Designing a minibinder for an XRE family regulator

A phenylalanine near the end of the target chain is the only aromatic residue in a site made largely of a hydrophobic helix and a proline-rich loop. The target is an XRE family transcriptional regulator from Burkholderiales, possibly just one domain of it. All structures and shifts in binding described here come from computation, with nothing measured.

Target sequence: MSRVSTPQVPKPEMPYPSLLGQVVKSERGHRGIDQASMAGFLGVSQSAYSRLESGDTTMNVWQLRLCATALGLSVSQLMAKVEVVARQIEGQGIEIVAERRTNPAAALIGLAILAAFLGS

Starting binder, 78 residues: HFLLFLFSKNGYYYYYYYYYYIAEIAKAILALEAKEELTEEEEEELEELIKQFKREWDQLSDKQKKKAAEMILKVLRQ

The binder's first helix sets Ala26, Ile29 and Leu30 against target Ile109, with Leu30 also reaching the loop around Pro12. Its second helix runs along target Ala105 to Ala116, and its third covers target Ile113 and that phenylalanine, Phe117. Each candidate alters the best binder so far, the incumbent, and is compared with it.

The first candidate has histidine in place of Phe53 and asparagine in place of Lys66. It is predicted to bind far worse. On the second helix, Phe53 touches target Ile109 and Ala112, whereas histidine keeps only Ile109, and other hydrophobic contacts disappear nearby. Position 66 grazes the target either way, so the smaller, more polar ring is the likelier cause.

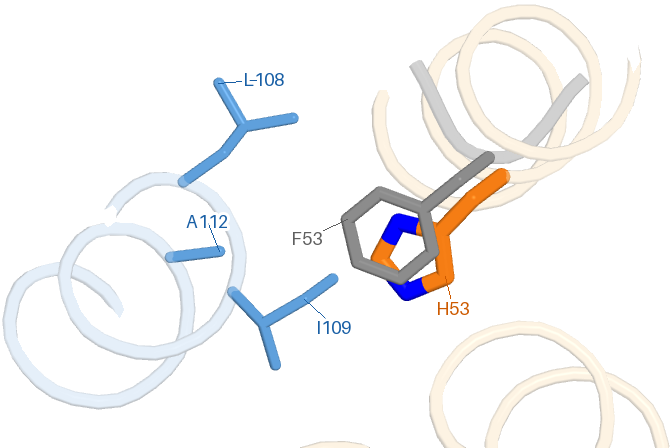
Histidine in place of Phe53 beside target Leu108, Ile109 and Ala112, with the old side chain gray, the new one orange and the target's residues blue. In every panel, a dashed line is a polar contact in that particular model; the discussion ignores those that don't recur across predictions.

With leucine in place of Ile50 and isoleucine in place of Trp57, predicted binding is reduced. Both sit on the second helix. Leucine still meets target Ala105, but isoleucine loses the tryptophan's reach to Ala112 and Ala116, although binder Lys65 picks up Ala116. Either change could be responsible.

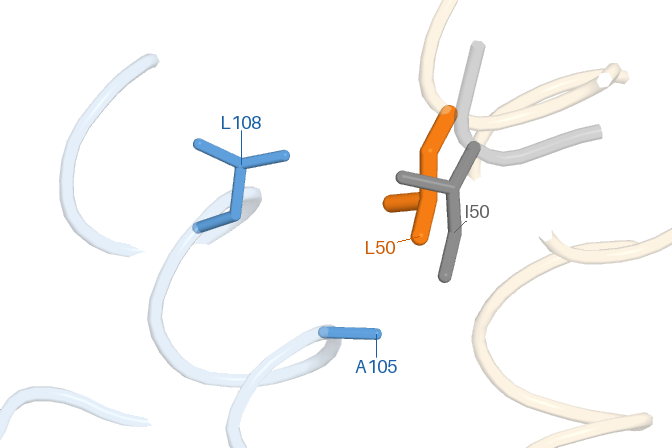
Leucine in place of Ile50, near target Ala105 and Leu108.

Threonine in place of Ile29 and arginine in place of Leu73 give a candidate that is inferior by the score. Threonine stays against target Ile109, while arginine, on the third helix, keeps Gln92 and Phe117 but loses Ile113. Both bring polar groups to a greasy surface, which may not repay the cost of shedding their water.

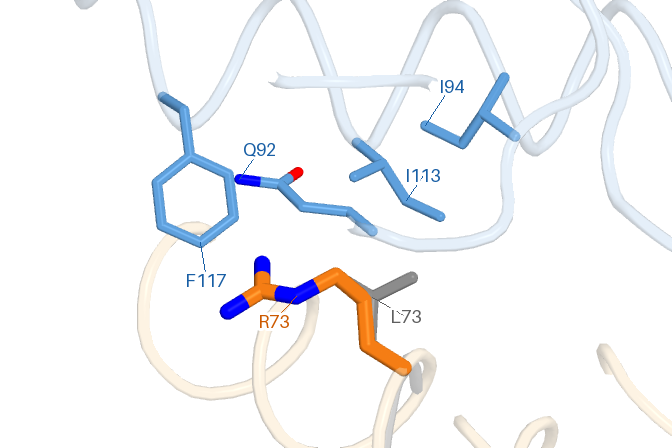
Arginine in place of Leu73, near target Gln92, Ile113 and Phe117.

Next come alanine in place of Leu30 and isoleucine in place of Ala69. Predicted binding is greatly reduced, and no reliable arrangement of the complex emerges. Leu30 normally bridges the target's loop and helix, a span alanine probably cannot cover. Isoleucine may also crowd target Ile113 and Phe117, which already touch the small Ala69.

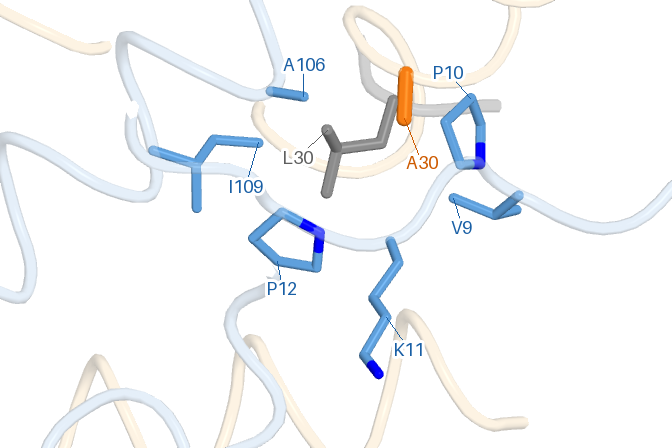
Alanine in place of Leu30, with target Val9 to Pro12, Ala106 and Ile109.

A candidate with tyrosine in place of Leu3 and glycine in place of Ala23 is superior by the score. Position 3 lies in a loop and position 23 in the first helix, and neither holds a steady contact with the target before or after. The contacts do not explain the gain. Both changes pass into the new incumbent.

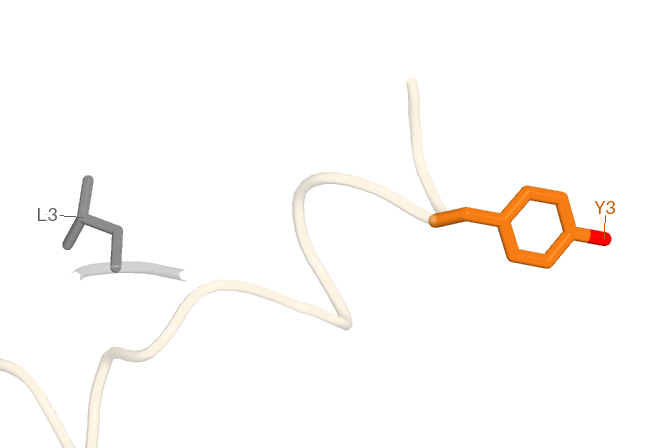
Tyrosine in place of Leu3, with the old binder laid onto the new pose and no target residue close enough to draw.

Isoleucine in place of Lys35 and glutamine in place of Trp57 leave predicted binding essentially unchanged. Loop position 35 stays clear of the target. Glutamine only brushes target Ala112 and gives up Ala116, while binder Phe53 gains Leu108. The tryptophan thus seems dispensable, at least in this pairing. Neither change is kept.

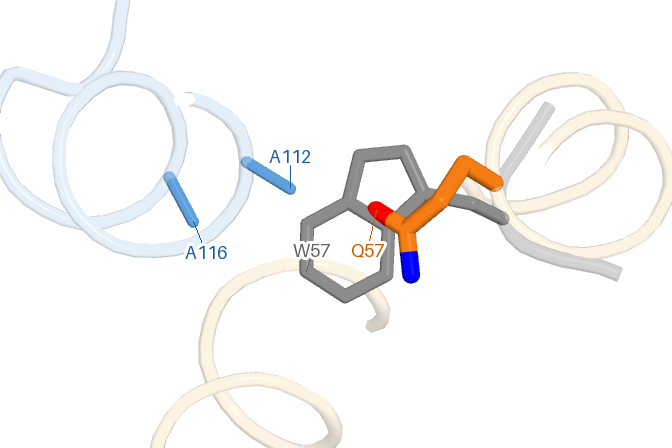
Glutamine in place of Trp57, near target Ala112 and Ala116.

With tryptophan in place of Glu33 and tyrosine in place of Leu73, the binder is predicted to bind far worse. It cannot be placed with confidence, so its new contacts are unknown. In the incumbent, Glu33 hydrogen-bonds to the backbone of target Ala105 and Ala106, and Leu73 nestles among Gln92, Ile113 and Phe117. A large ring may fit poorly at either spot.

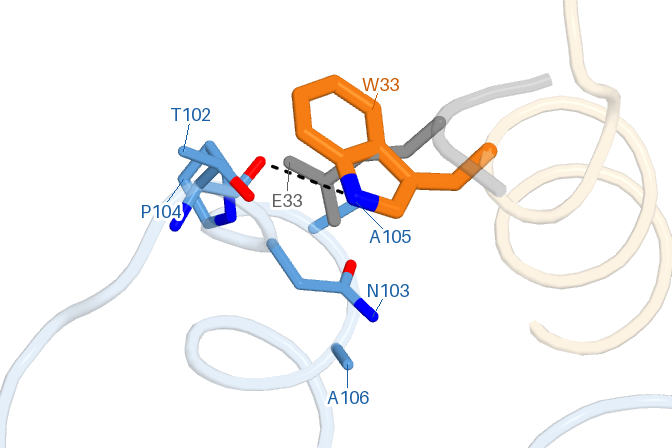
Tryptophan in place of Glu33, beside target Thr102 to Ala106.

Tryptophan in place of Phe53, paired with glutamine in place of Leu73, is markedly inferior by the score. Yet tryptophan adds target Leu108, and glutamine hydrogen-bonds to Gln92 while still touching Ile113 and Phe117. Binder Ile72, however, loses Ile113. Perhaps the larger ring disturbs the fit, or the amide is a poor substitute for leucine on hydrophobic ground. Added contacts need not mean a better prediction.

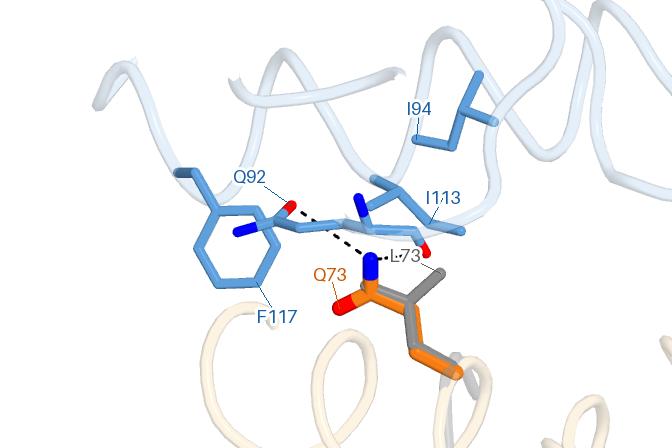
Glutamine in place of Leu73, near target Gln92, Ile113 and Phe117.

The next candidate carries tryptophan in place of Tyr21 and serine in place of Glu33, and predicted binding is improved. Position 21 has no lasting target contact in either form. Serine, late in the first helix, trades glutamate's backbone hydrogen bonds for one to target Asn103. Binder Ile29 gains target Ala105, Ile50 shifts from Ala105 to Leu108, and Phe53 also reaches Leu108. The shorter side chain may let the helices settle more snugly, though its effect is not isolated. This becomes the incumbent.

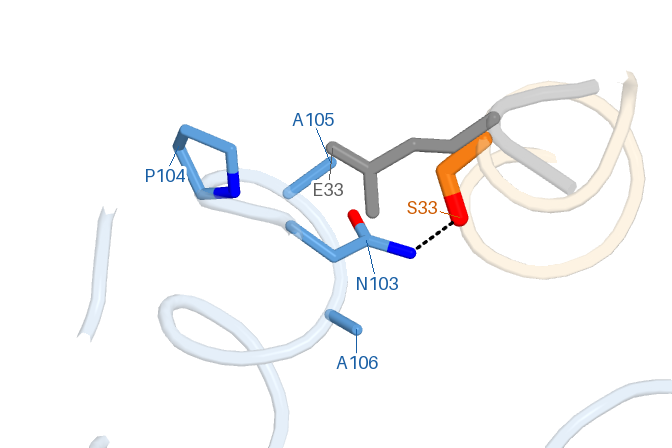
Serine in place of Glu33, beside target Asn103 to Ala106.

Isoleucine in place of Lys35, now with lysine in place of Glu70, is about level by the score. Isoleucine makes a glancing contact with target Arg3. Lysine rests on target Phe117 as glutamate does, suggesting that this contact depends more on the side chain's carbon stem than on its charge. The incumbent stays.

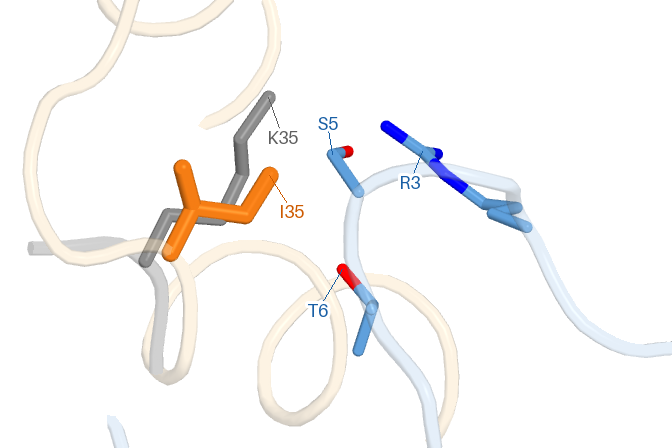
Isoleucine in place of Lys35, near target Arg3, Ser5 and Thr6.

Putting isoleucine in place of Leu30 and methionine in place of Ile72 reduces predicted binding. Isoleucine retains target Pro10, Lys11, Pro12 and Ile109 but misses Val9 and Ala106, while methionine preserves the contact with Ile113. Leucine and isoleucine are the same size, so the position of the branch may matter here, although methionine's flexibility could also carry a cost.

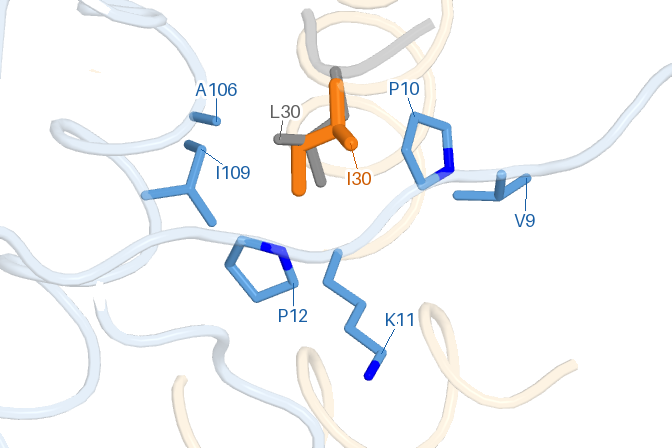
Isoleucine in place of Leu30, with target Val9 to Pro12, Ala106 and Ile109.

With leucine in place of Ala31 and tyrosine in place of Leu46, the candidate is predicted to bind about as well as the incumbent. Leucine firms up a faint contact with target Val9, and tyrosine newly reaches Ala105. Meanwhile binder Ile29 loses Ala105 and Ile50 loses Leu108, so gains and losses may cancel. Neither change is carried forward.

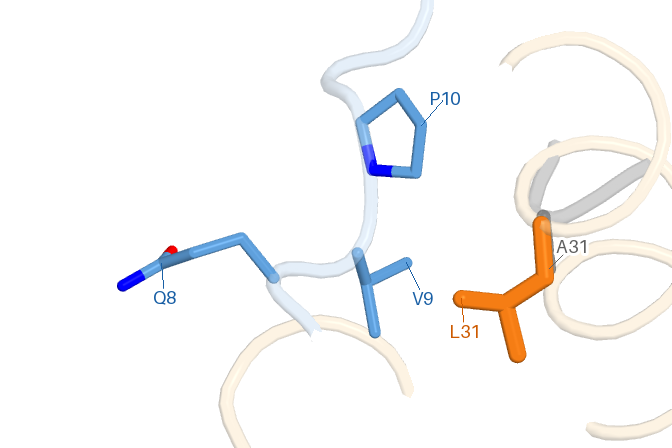
Leucine in place of Ala31, near target Gln8, Val9 and Pro10.

Methionine in place of Trp57 and phenylalanine in place of Ala69 sharply reduce predicted binding. Methionine lets go of target Ala112 and Ala116. The new ring touches Ile113, Ala116 and Phe117, but binder Glu70 and Leu73 both lose Phe117. Since an earlier candidate tolerates losing Trp57, the likelier explanation is that bulk at position 69 wedges the third helix away.

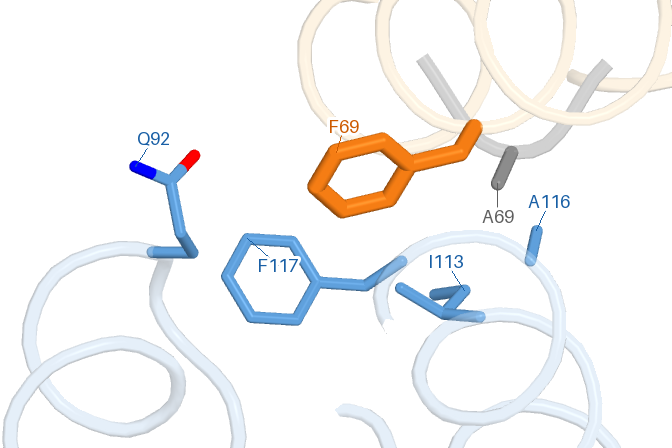
Phenylalanine in place of Ala69, near target Ile113, Ala116 and Phe117.

Another candidate has aspartate in place of Glu70 and phenylalanine in place of Leu76, and is far inferior by the score. The shorter aspartate scarcely reaches target Phe117. Phenylalanine keeps Pro12 and adds Val9, and binder Arg77 gains a hydrogen bond to the backbone of target Gln92. Thinner cover on Phe117, or a third helix displaced by the ring, may outweigh these additions.

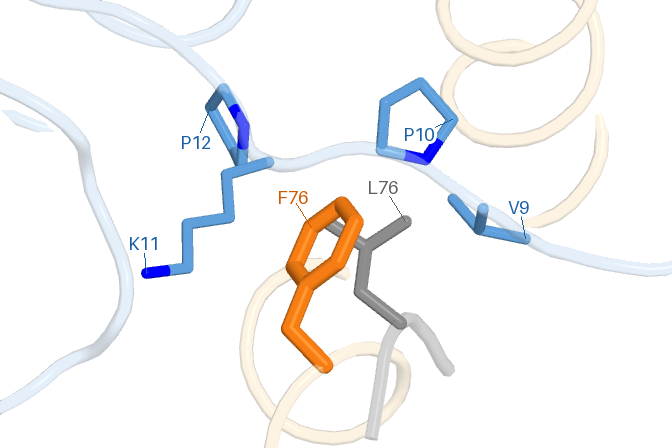
Phenylalanine in place of Leu76, near target Val9 to Pro12, with the old binder laid onto the new pose.

Given tyrosine in place of Ala26 and glycine in place of Trp57, the binder is predicted to bind much worse. The modelled complex is too uncertain for contacts to be read. Ala26 lies directly against target Ile109, where a tyrosine probably lacks room, and glycine may loosen the second helix as well as removing a side chain.

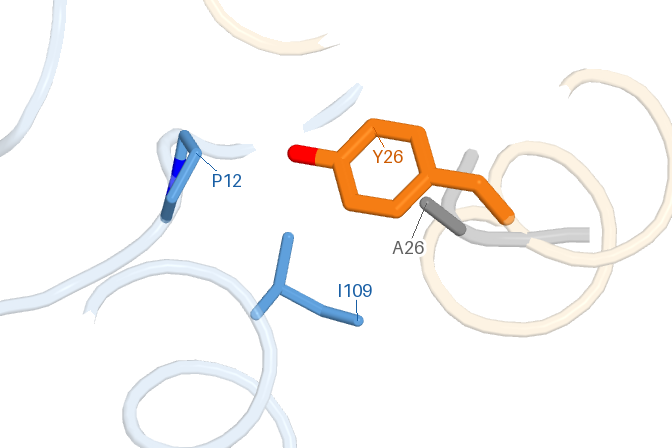
Tyrosine in place of Ala26, near target Pro12 and Ile109, with the candidate laid onto the incumbent's pose.

Proline in place of Ser33 and glycine in place of Lys66 prove inferior by the score. Proline loses the hydrogen bond to target Asn103, while glycine, like lysine, only skims Ala116 and Phe117. Binder Leu30 also slips off target Lys11, and Phe53 off Leu108. Both new residues tend to destabilize helices, which may add to the cost.

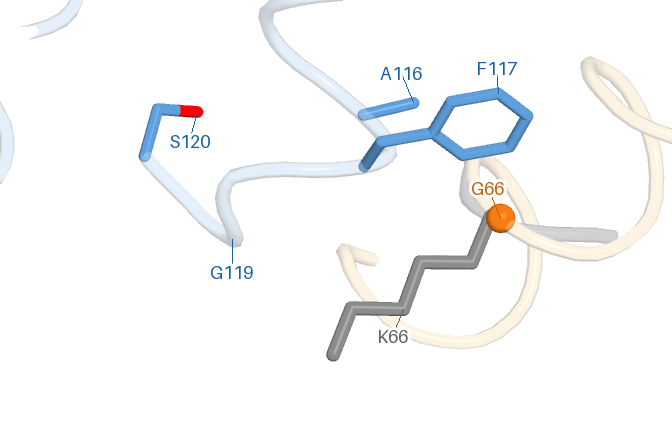
Glycine in place of Lys66, near target Ala116 and Phe117.

For methionine in place of Ile29 and arginine in place of Ala69, predicted binding is greatly reduced. No trustworthy placement on the target is found. The incumbent's Ile29 touches target Ala105 and Ile109, and its Ala69 fits against Ile113 and Phe117. A long, charged arginine probably suits that tight hydrophobic spot badly, though methionine may contribute.

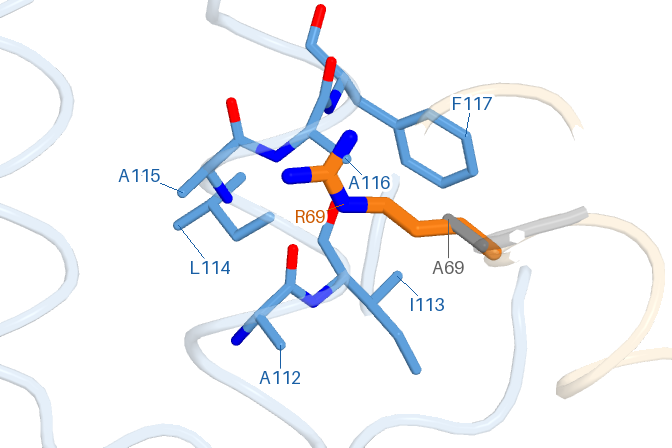
Arginine in place of Ala69, beside target Ala112 to Phe117, with the candidate laid onto the incumbent's pose.

A candidate with leucine in place of Lys66 and alanine in place of Leu76 is predicted to bind worse. Leucine now sits against target Phe117, but alanine loses Pro12 and only grazes Val9 and Pro10. Binder Leu73 and Arg77 gain contacts with target Ile94 and Gln92 respectively, which may not make up for the looser hold on the loop.

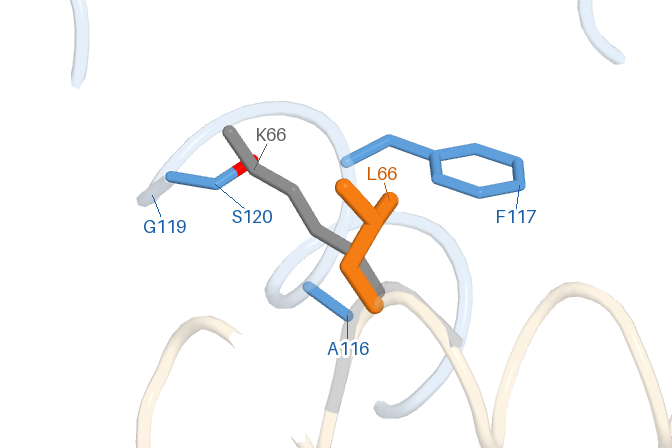
Leucine in place of Lys66, near target Ala116 and Phe117.

The best design overall therefore has tyrosine in place of Leu3, tryptophan in place of Tyr21, glycine in place of Ala23 and serine in place of Glu33. It is predicted to bind better than the starting binder, and its interface is modelled with confidence.

Final sequence: HFYLFLFSKNGYYYYYYYYYWIGEIAKAILALSAKEELTEEEEEELEELIKQFKREWDQLSDKQKKKAAEMILKVLRQ

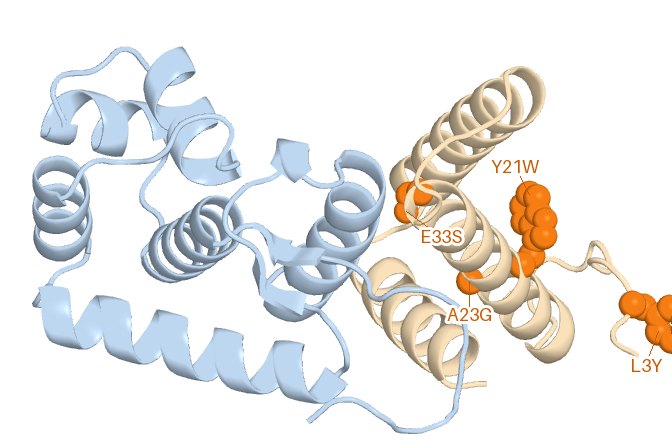
The whole final complex, with the target pale blue, the binder pale orange and the side chains that differ from the start as orange spheres.

Against this target, the predictions favor a closely fitted hydrophobic face, though paired changes make each preference an inference. On the binder, they favor small alanines at 26 and 69, facing target Ile109 and the Ile113 and Phe117 pair. Leucine suits position 30, bridging the target's loop and helix, as well as 73 against Ile113 and Phe117 and 76 against Pro12. Binder Ile29, Ile50, Phe53 and Ile72 complete the face. At its edges, the best design has a small hydrogen-bonding serine at 33 for target Asn103 and a long side chain at 70, where either charge appears acceptable. Positions 31, 35, 46 and 57 show some tolerance. The predictions argue against bulk at 26 or 69, polar groups in the hydrophobic face, resizing 30, 53 or 76, and proline or glycine at helical positions facing the target.